The target was a CheW-like domain-containing protein from a Desulfobacterales bacterium, with this sequence: MLLVLFNIGVERFALSCHAVVEILPFLCLKEASPRCEEISGLINYRGRPLPVLDLRRHFAASPCRQRLSSRIIVVNYQDERALGRRERYLGLLAEKVTETVVAADELLEACLQRAAGELKAKHYLDANLVGRELVQWFDPQAEILAILGDRLDLLP

The starting design was a 71-residue minibinder: MTKEELREIVSNFSFDIEGGRIVAKYKNEEDFTPEQRKARKVFEAFYNNEYSGSEDIDYEDFIDMVEEELQ

The predicted pose of the binder on its target:
Amino acid sequence: MLLVLFNIGVERFALSCHAVVEILPFLCLKEASPRCEEISGLINYRGRPLPVLDLRRHFAASPCRQRLSSRIIVVNYQDERALGRRERYLGLLAEKVTETVVAADELLEACLQRAAGELKAKHYLDANLVGRELVQWFDPQAEILAILGDRLDLLP
Amino acid sequence: MTKEELREIVSNFSFDIEGGRIVAKYKNEEDFTPEQRKARKVFEAFYNNEYSGSEDIDYEDFIDMVEEELQ
Repeated sequence: MLLVLFNIGVERFALSCHAVVEILPFLCLKEASPRCEEISGLINYRGRPLPVLDLRRHFAASPCRQRLSSRIIVVNYQDERALGRRERYLGLLAEKVTETVVAADELLEACLQRAAGELKAKHYLDANLVGRELVQWFDPQAEILAILGDRLDLLP
Repeated sequence: MTKEELREIVSNFSFDIEGGRIVAKYKNEEDFTPEQRKARKVFEAFYNNEYSGSEDIDYEDFIDMVEEELQ
């Protein structure tokens, strides 16, 4: 499986390329609705407003730095609260979105199953799997639901 | 070119996955003037880390540097 690497503050994360719709440059965000403070802004995506979540604001209490390597990862997720479990898009603004790694599917699945059986808040990938520094698993489906919850209904 | 025009060029980049890297691609430059095409090439080089320290460059400094390069 191909994984996209990125930073939130000083921590390194990976997410599955299967969740990625497109990777966009850092863009100036338009003001979002005040009723959903978790959303950092909107962009015009294919002629429609796309809400953007600044991951650093949520996890590290400060805005994503406006660096050249900061990018918007457009992901899809299932809104299980919506009738028919519709696919929806969300922008994830993250830092250092410049690299990918290949992880063997069987080893990744075994690693994630082991972590799911443990009582810990963070899911570190095995170094053999990613062959690099300390990397945490990022599940967009679970993370978006955890951050937004009922406020998903406020999004375009 | 104005800074606003340069930001518009930036907004039309996308990034693809190639050889373990995330590389810049431009969606549509069909009607570009020579100056616009030069700007796109400079942006692409910065995005693809062809200049030292480009990953750490602030977005507004990036726009300023490209504006100066085109003069």

The site combined strand and loop surfaces of the target. Binder F15, on the first strand, paired its backbone with target I23 and laid its ring against target I23, L24, P25 and R71. Binder G20 and I22 made backbone hydrogen bonds with target T100 and T98. Alongside, binder F46, Y47 and F62 gathered around target L68, while the binder stretch from E55 to Y59 followed the target loop from Q66 to S69, with salt bridges to target R67 and K96.

All structures and all shifts in binding described here came from computation, not experiment. Each variant was built on, and compared with, the best design so far, called the template.

## Variant 1: R21→T

R21→T was predicted to be harmless. The arginine, on the binder's second strand, had only grazed target T98 and T100, and threonine grazed T100 alone. Nearby backbone hydrogen bonds to both residues dropped out, as did binder I17's contact with target L2, without an evident cost. The template was kept.

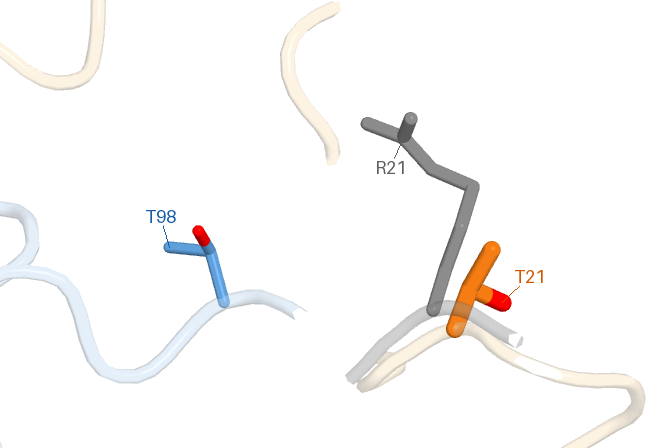
R21→T beside target T98, with the old side chain in gray, the new one in orange and target residues in blue. These views use one predicted model apiece and draw its polar contacts as dashes; only those that persist from model to model count as bonds in the text.

## Variant 2: S11→T + F15→P + F46→L + E55→Y

With S11→T + F15→P + F46→L + E55→Y, predicted affinity decreased sharply, and the binder could not be placed reliably. Proline lacks both the ring that F15 spread over the target and the amide hydrogen used in strand pairing, making it a plausible cause. However, the side chains that met target L68 (binder F46) and K96 (binder E55) were replaced too, so no single change could be blamed.

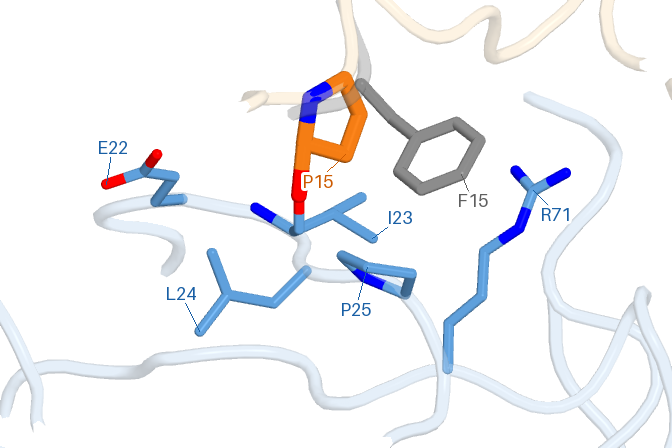
F15→P with target E22, I23, L24, P25 and R71.

## Variant 3: I22→L

The modelled interface improved with I22→L. On the binder's second strand, leucine kept isoleucine's contacts with target I23, V97, T98 and T100 and its backbone bond to T98, giving up only the contact with E99. Moving the branch farther from the backbone may have suited this largely nonpolar patch, though the contacts alone did not explain the gain. This variant became the template.

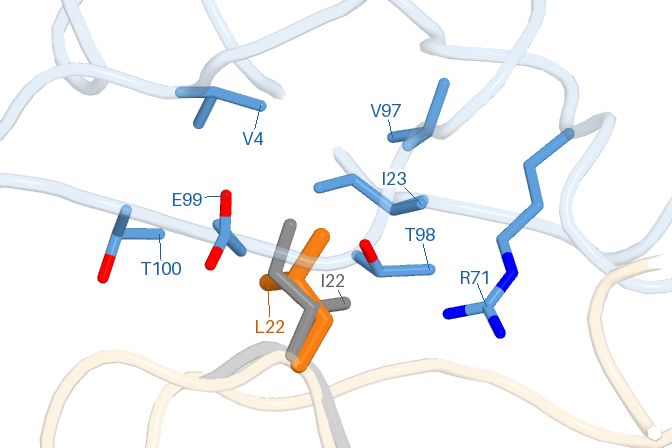
I22→L among target V4, I23, R71 and V97 through T100.

## Variant 4: F13→Y

F13→Y left predicted affinity about the same. Either ring, on the binder's first strand, rested against target P25, and the added hydroxyl found no target partner. Binder S14 lost a hydrogen bond to the backbone of target I23. The change was not carried forward.

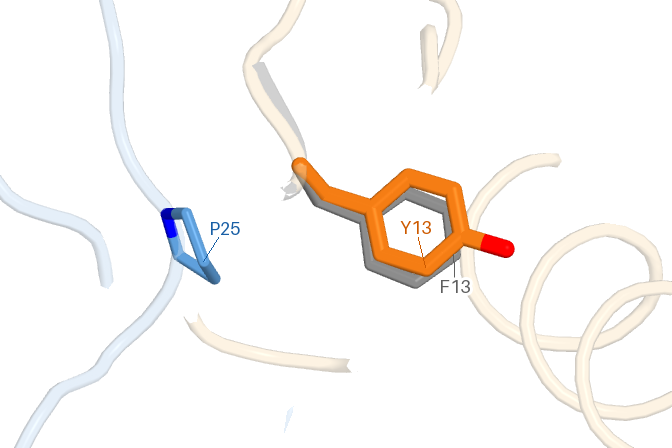
F13→Y next to target P25.

## Variant 5: D16→V + I17→P + D56→E + F62→M

Predicted affinity was higher for D16→V + I17→P + D56→E + F62→M. Position 16 had no persistent target contact as either residue. Proline at 17 stayed against target L2 but left T100, and methionine at 62 took over phenylalanine's contact with target L68. In the binder's loop, E56 formed salt bridges with target R67 and K96, where the template's aspartate had reached only K96.

Elsewhere, binder S11 met target L27, and binder L22 added contact with target E99 and a hydrogen bond from its backbone to target R71. The credit could not be divided, and all four changes entered the template.

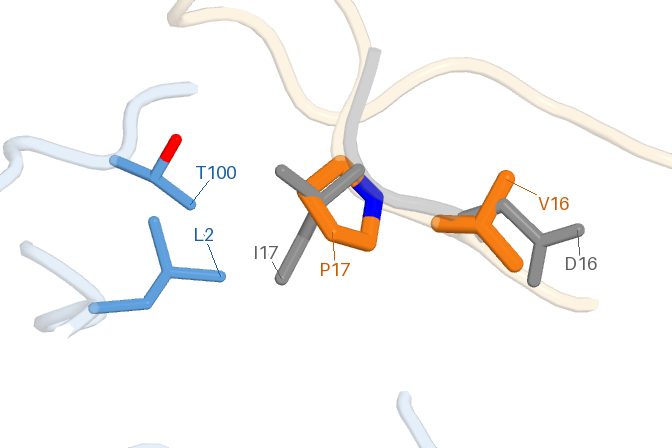
I17→P and D16→V near target L2 and T100.

## Variant 6: V10→L + P17→I + R21→K + E56→D

The combination V10→L + P17→I + R21→K + E56→D ranked far lower. Valine in the binder's first helix had sat against target P25, whereas the larger leucine only brushed P25 and L68. I17 regained target T100, K21 remained peripheral, and D56 traded the salt bridge with target R67 for a hydrogen bond through its backbone. Binder S11 lost target L27, and binder G20 lost its backbone pairing with target T100, though it still bonded to that residue. These modest shifts did not clearly account for so large a drop.

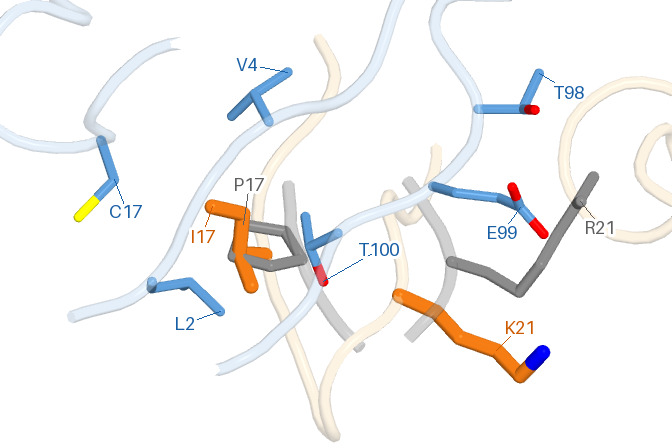
P17→I and R21→K with target L2, V4 and T98 through T100.

## Variant 7: F13→W + S54→A + E56→A + Y59→W

F13→W + S54→A + E56→A + Y59→W was predicted to be very harmful. W13 still met target P25, A54 lost a faint contact with target L68, and A56 could form neither of glutamate's salt bridges. In the binder's third helix, W59 left target F26 and spread over P25, L27 and L68 while holding on to Q66. Meanwhile binder V10 lost target P25 and binder F46 lost target L68. The bulkier ring may have displaced its neighbours, or the missing charge may have mattered.

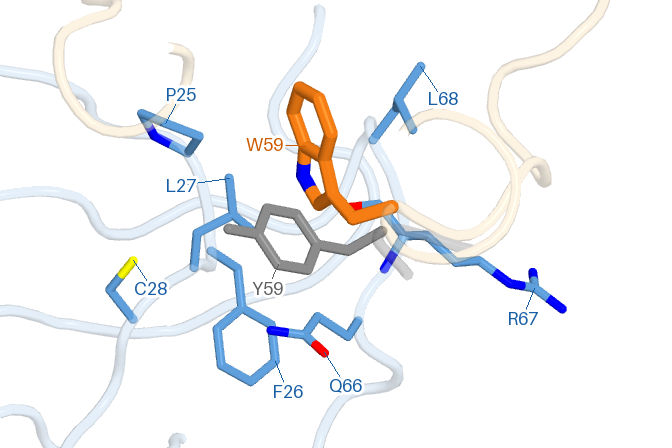
Y59→W among target P25 through C28 and Q66 through L68.

## Variant 8: G20→L

After G20→L, the modelled interface deteriorated severely, leaving no dependable binding pose. Glycine had occupied the loop between the binder's strands and bonded backbone to backbone with target T100. Because it takes little room and adopts backbone angles that strain other residues, leucine probably either distorted the turn or crowded the target.

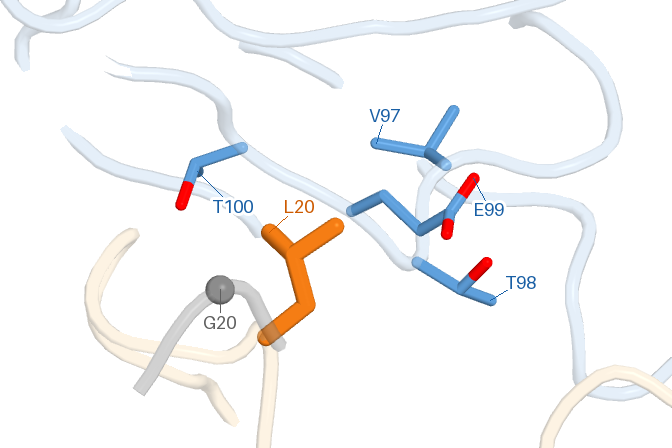
G20→L, laid onto the template's pose, beside target V97 through T100.

## Variant 9: E56→D

On its own, E56→D made no appreciable difference to predicted affinity. The shorter acid kept the salt bridge to target K96 and replaced the one to target R67 with a hydrogen bond from its backbone. Glutamate's extra reach therefore seemed dispensable, and this change alone was unlikely to explain the drop in variant 6. The template retained E56.

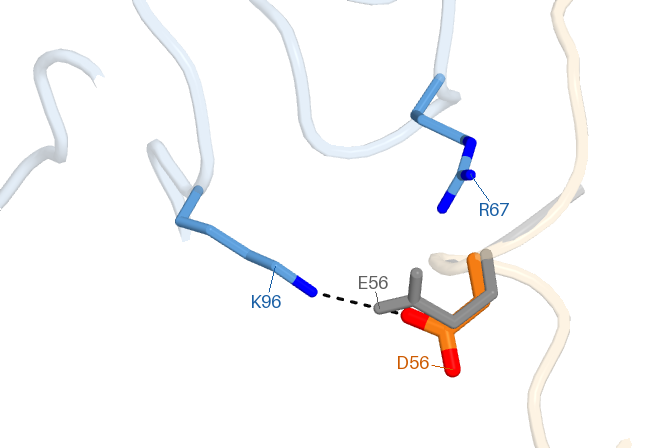
E56→D with target R67 and K96.

## Variant 10: I57→E

I57→E ranked level with the template. This binder loop residue lost its side-chain contact with target L68 but preserved the backbone hydrogen bond to it. Binder Y59 picked up contact with L68, and binder Y47 and E56 gained hydrogen bonds to target R71 and S69. Position 57 appeared to contribute mainly through its backbone, and the change was not adopted.

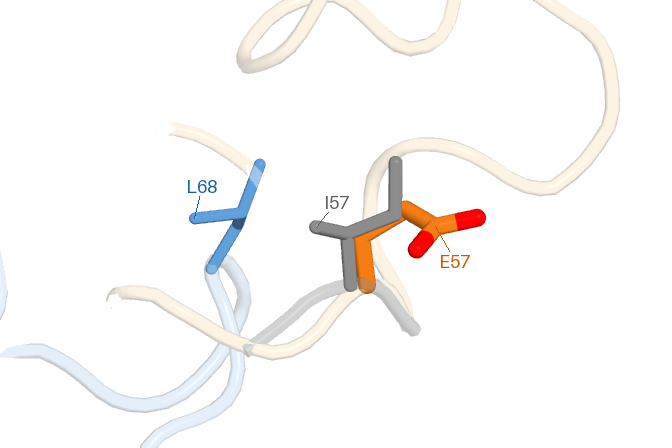
I57→E beside target L68.

## Variant 11: S11→A + F15→D + L22→S + I57→Y

Predicted affinity was far lower with S11→A + F15→D + L22→S + I57→Y, and no trustworthy complex emerged. Binder F15 and L22 had both covered target I23 and its surroundings, so replacing them with small polar residues plausibly removed the hydrophobic centre of the interface. The changes at binder S11 and I57, which had touched target L27 and L68, could also have contributed.

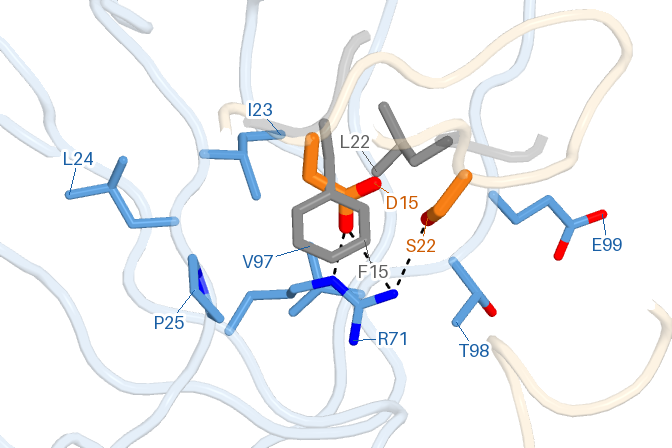
L22→S and F15→D with target I23 through P25, R71 and V97 through E99.

## Variant 12: L22→D

L22→D was predicted to be harmful. Aspartate formed a salt bridge with target R71 and still touched T98, but it lost leucine's contacts with target I23, V97, E99 and T100, along with the backbone bonds to T98 and R71. The binder's first helix also shifted its contacts from target P25 and L27 to L27 and C28. A new charge pair apparently could not make up for the lost nonpolar cover and strand pairing, so leucine stayed.

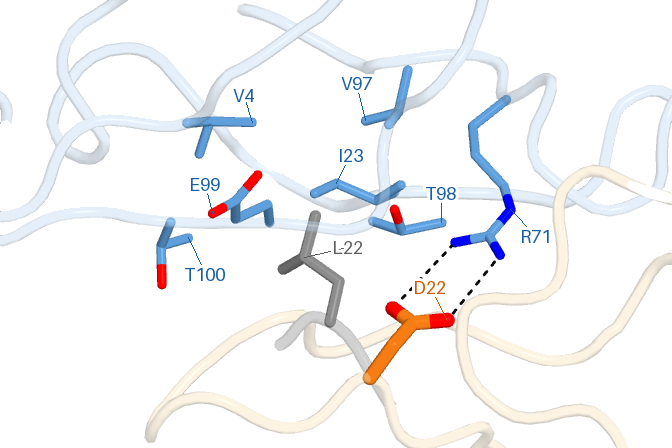
L22→D among target V4, I23, R71 and V97 through T100.

## Variant 13: Y47→M

With Y47→M, the modelled interface neither improved nor deteriorated. Tyrosine in the binder's second helix had lain against target P25 and L68. Methionine made neither contact, though its backbone bonded to target R71. Binder Y59 moved against P25 and binder D58 against target Q66, perhaps offsetting this and other losses at binder S11, F13 and S14. The template kept its tyrosine.

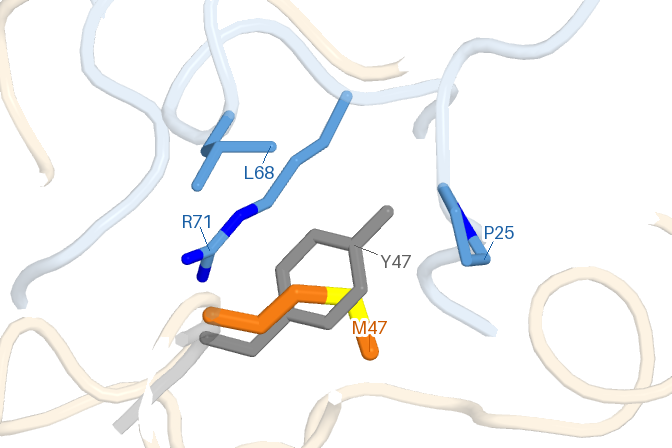
Y47→M near target P25, L68 and R71.

## Variant 14: K27→R

Predicted affinity held steady after K27→R. The binder's loop lysine had formed a salt bridge with target E22, whereas arginine lost it and lay near the like-charged target R46. That this seemingly unfavorable exchange was tolerated suggested the bridge contributed little. The template was unchanged.

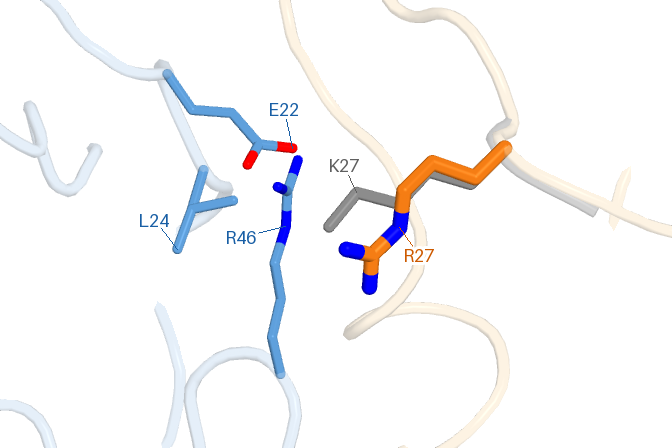
K27→R with target E22, L24 and R46.

## Variant 15: R21→K + L22→F + K27→L + E50→P

R21→K + L22→F + K27→L + E50→P was predicted to be harmless overall. F22 covered the same patch as leucine and reached target V4 as well, but lost the backbone bonds to target T98 and R71. K21 stayed marginal, and binder L27 gave up lysine's bridge to target E22. P50 touched target L68, which glutamate had not, as binder F46 withdrew from it. Position 22 seemed able to hold an aromatic ring, at least in this company, but none of the changes was kept.

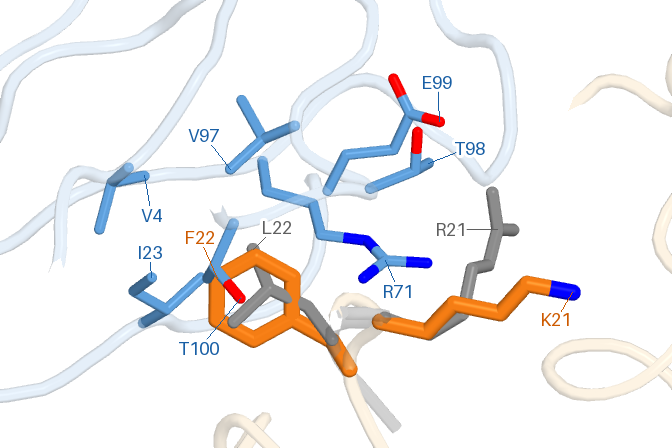
L22→F and R21→K among target V4, I23, R71 and V97 through T100.

## Variant 16: S11→V + G20→L + L22→Q + I57→W

S11→V + G20→L + L22→Q + I57→W ranked far below the template and had no well-defined position on the target. G20→L had done as much by itself, so it may have been sufficient here. Any added cost from a polar glutamine facing target I23 and V97, or from larger side chains where the binder had met target L27 and L68, could not be separated out.

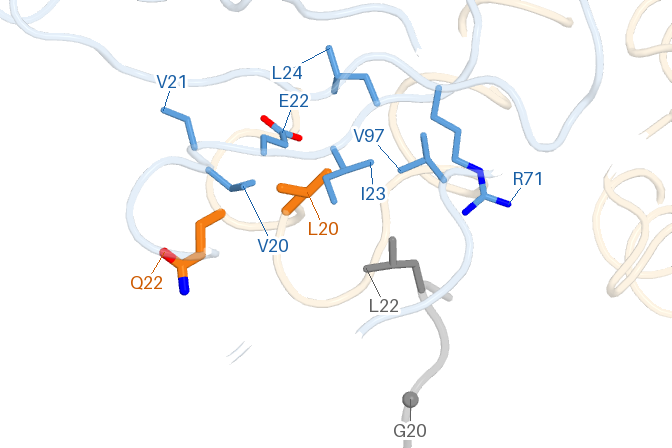
L22→Q and G20→L, laid onto the template's pose, near target V20 through L24, R71 and V97.

## Variant 17: Y47→E

Y47→E caused a large decrease in predicted affinity. Glutamate made no lasting target contact, and binder F46 also lost target L68. Methionine had given up tyrosine's contacts with target P25 and L68 without penalty, so their loss was an insufficient explanation. More likely, a charged side chain was poorly suited to these hydrophobic surroundings or unsettled the binder's own packing.

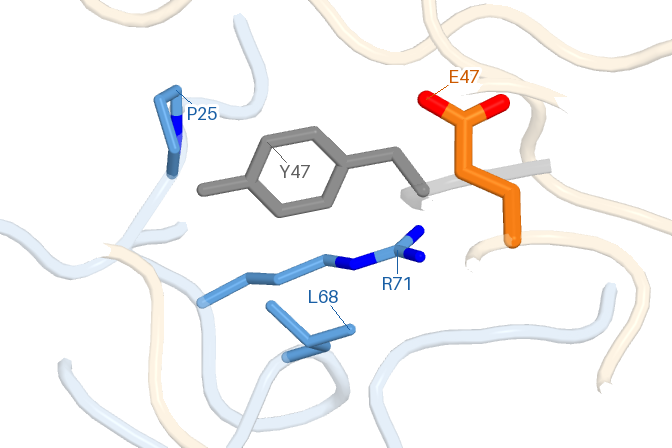
Y47→E near target P25, L68 and R71.

## Variant 18: F15→H + G20→A + Y47→V + Y59→N

The modelled interface deteriorated drastically under F15→H + G20→A + Y47→V + Y59→N, and the binder's placement became uncertain. The changes put a more polar ring where F15 had met target I23, added a methyl group to the glycine turn, and removed the rings that had covered target P25, L68 and F26. Any of them could have contributed, so the effect of alanine at 20 remained unknown.

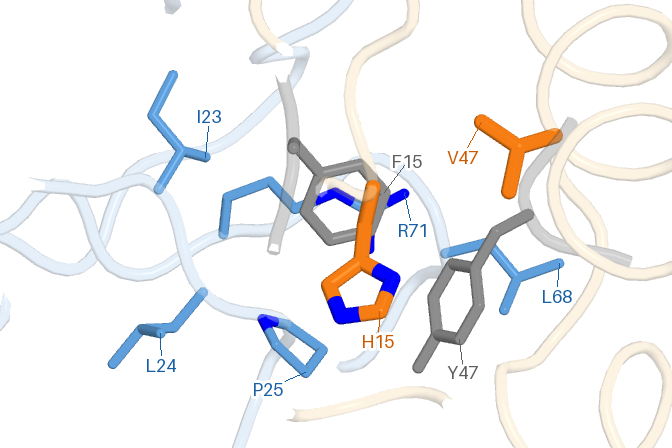
F15→H and Y47→V with target I23 through P25, L68 and R71.

## Variant 19: S11→F + F15→E + Y47→M + E55→L

For S11→F + F15→E + Y47→M + E55→L, predicted affinity was much lower, and the binder shifted on the target. E15 kept the backbone bond to target I23 but none of phenylalanine's packing, and L55 lost glutamate's contacts with target S69 and T98. F11 still met target L27, while M47 touched target L68 and bonded to R71. Binder P17 slid from target L2 to V20, and binder G20 lost its pairing with target T100. Since Y47→M alone had been tolerated, the changes at 15 and 55 were likelier causes.

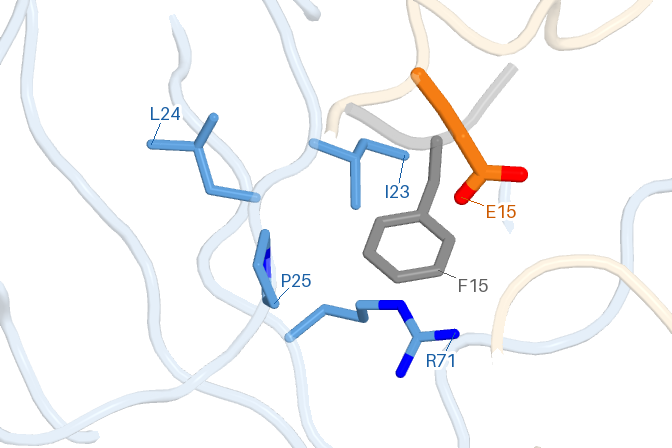
F15→E with target I23, L24, P25 and R71.

## The best design

Variant 5 was the best overall, carrying D16→V + I17→P + I22→L + D56→E + F62→M relative to the start. It ranked far higher than the starting design, and its interface was predicted with confidence.

Its sequence was: MTKEELREIVSNFSFVPEGGRLVAKYKNEEDFTPEQRKARKVFEAFYNNEYSGSEEIDYEDMIDMVEEELQ

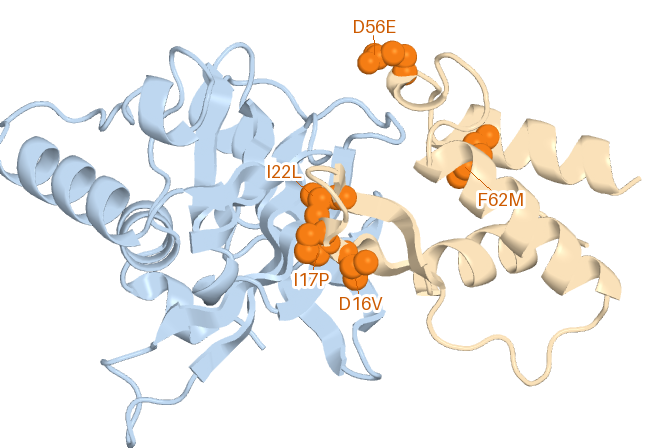
The final complex, with the target in pale blue, the binder in pale orange and side chains that differ from the start as orange spheres.

## What the target wants

The predictions favored a binder that paired its backbone with target I23, T98 and T100 and covered the adjoining surface with hydrophobic side chains. Leucine was preferred at binder position 22, where phenylalanine was tolerated in combination and aspartate was harmful despite a salt bridge. Glycine was the safe choice at 20, where leucine was severely disfavored. Phenylalanine looked worth keeping at 15, since every variant that replaced it ranked far lower, although it was never changed alone.

Around target P25 and L68, the predictions favored uncharged, largely hydrophobic cover, supplied by binder V10, F13, F46, Y47 and M62. Position 47 accepted methionine but not glutamate. Larger residues at 10 and 59 appeared only in much lower-ranking combinations, which argued for caution. Along target Q66 to S69, the favored design made backbone bonds from binder 55, 57 and 59, with either acid serving at 56 opposite target K96.

Binder positions 21, 27 and 57 tolerated some substitution without predicted gain. The main things to avoid were bulk in the glycine turn and charge in place of the hydrophobic side chains at 22, 47 and probably 15.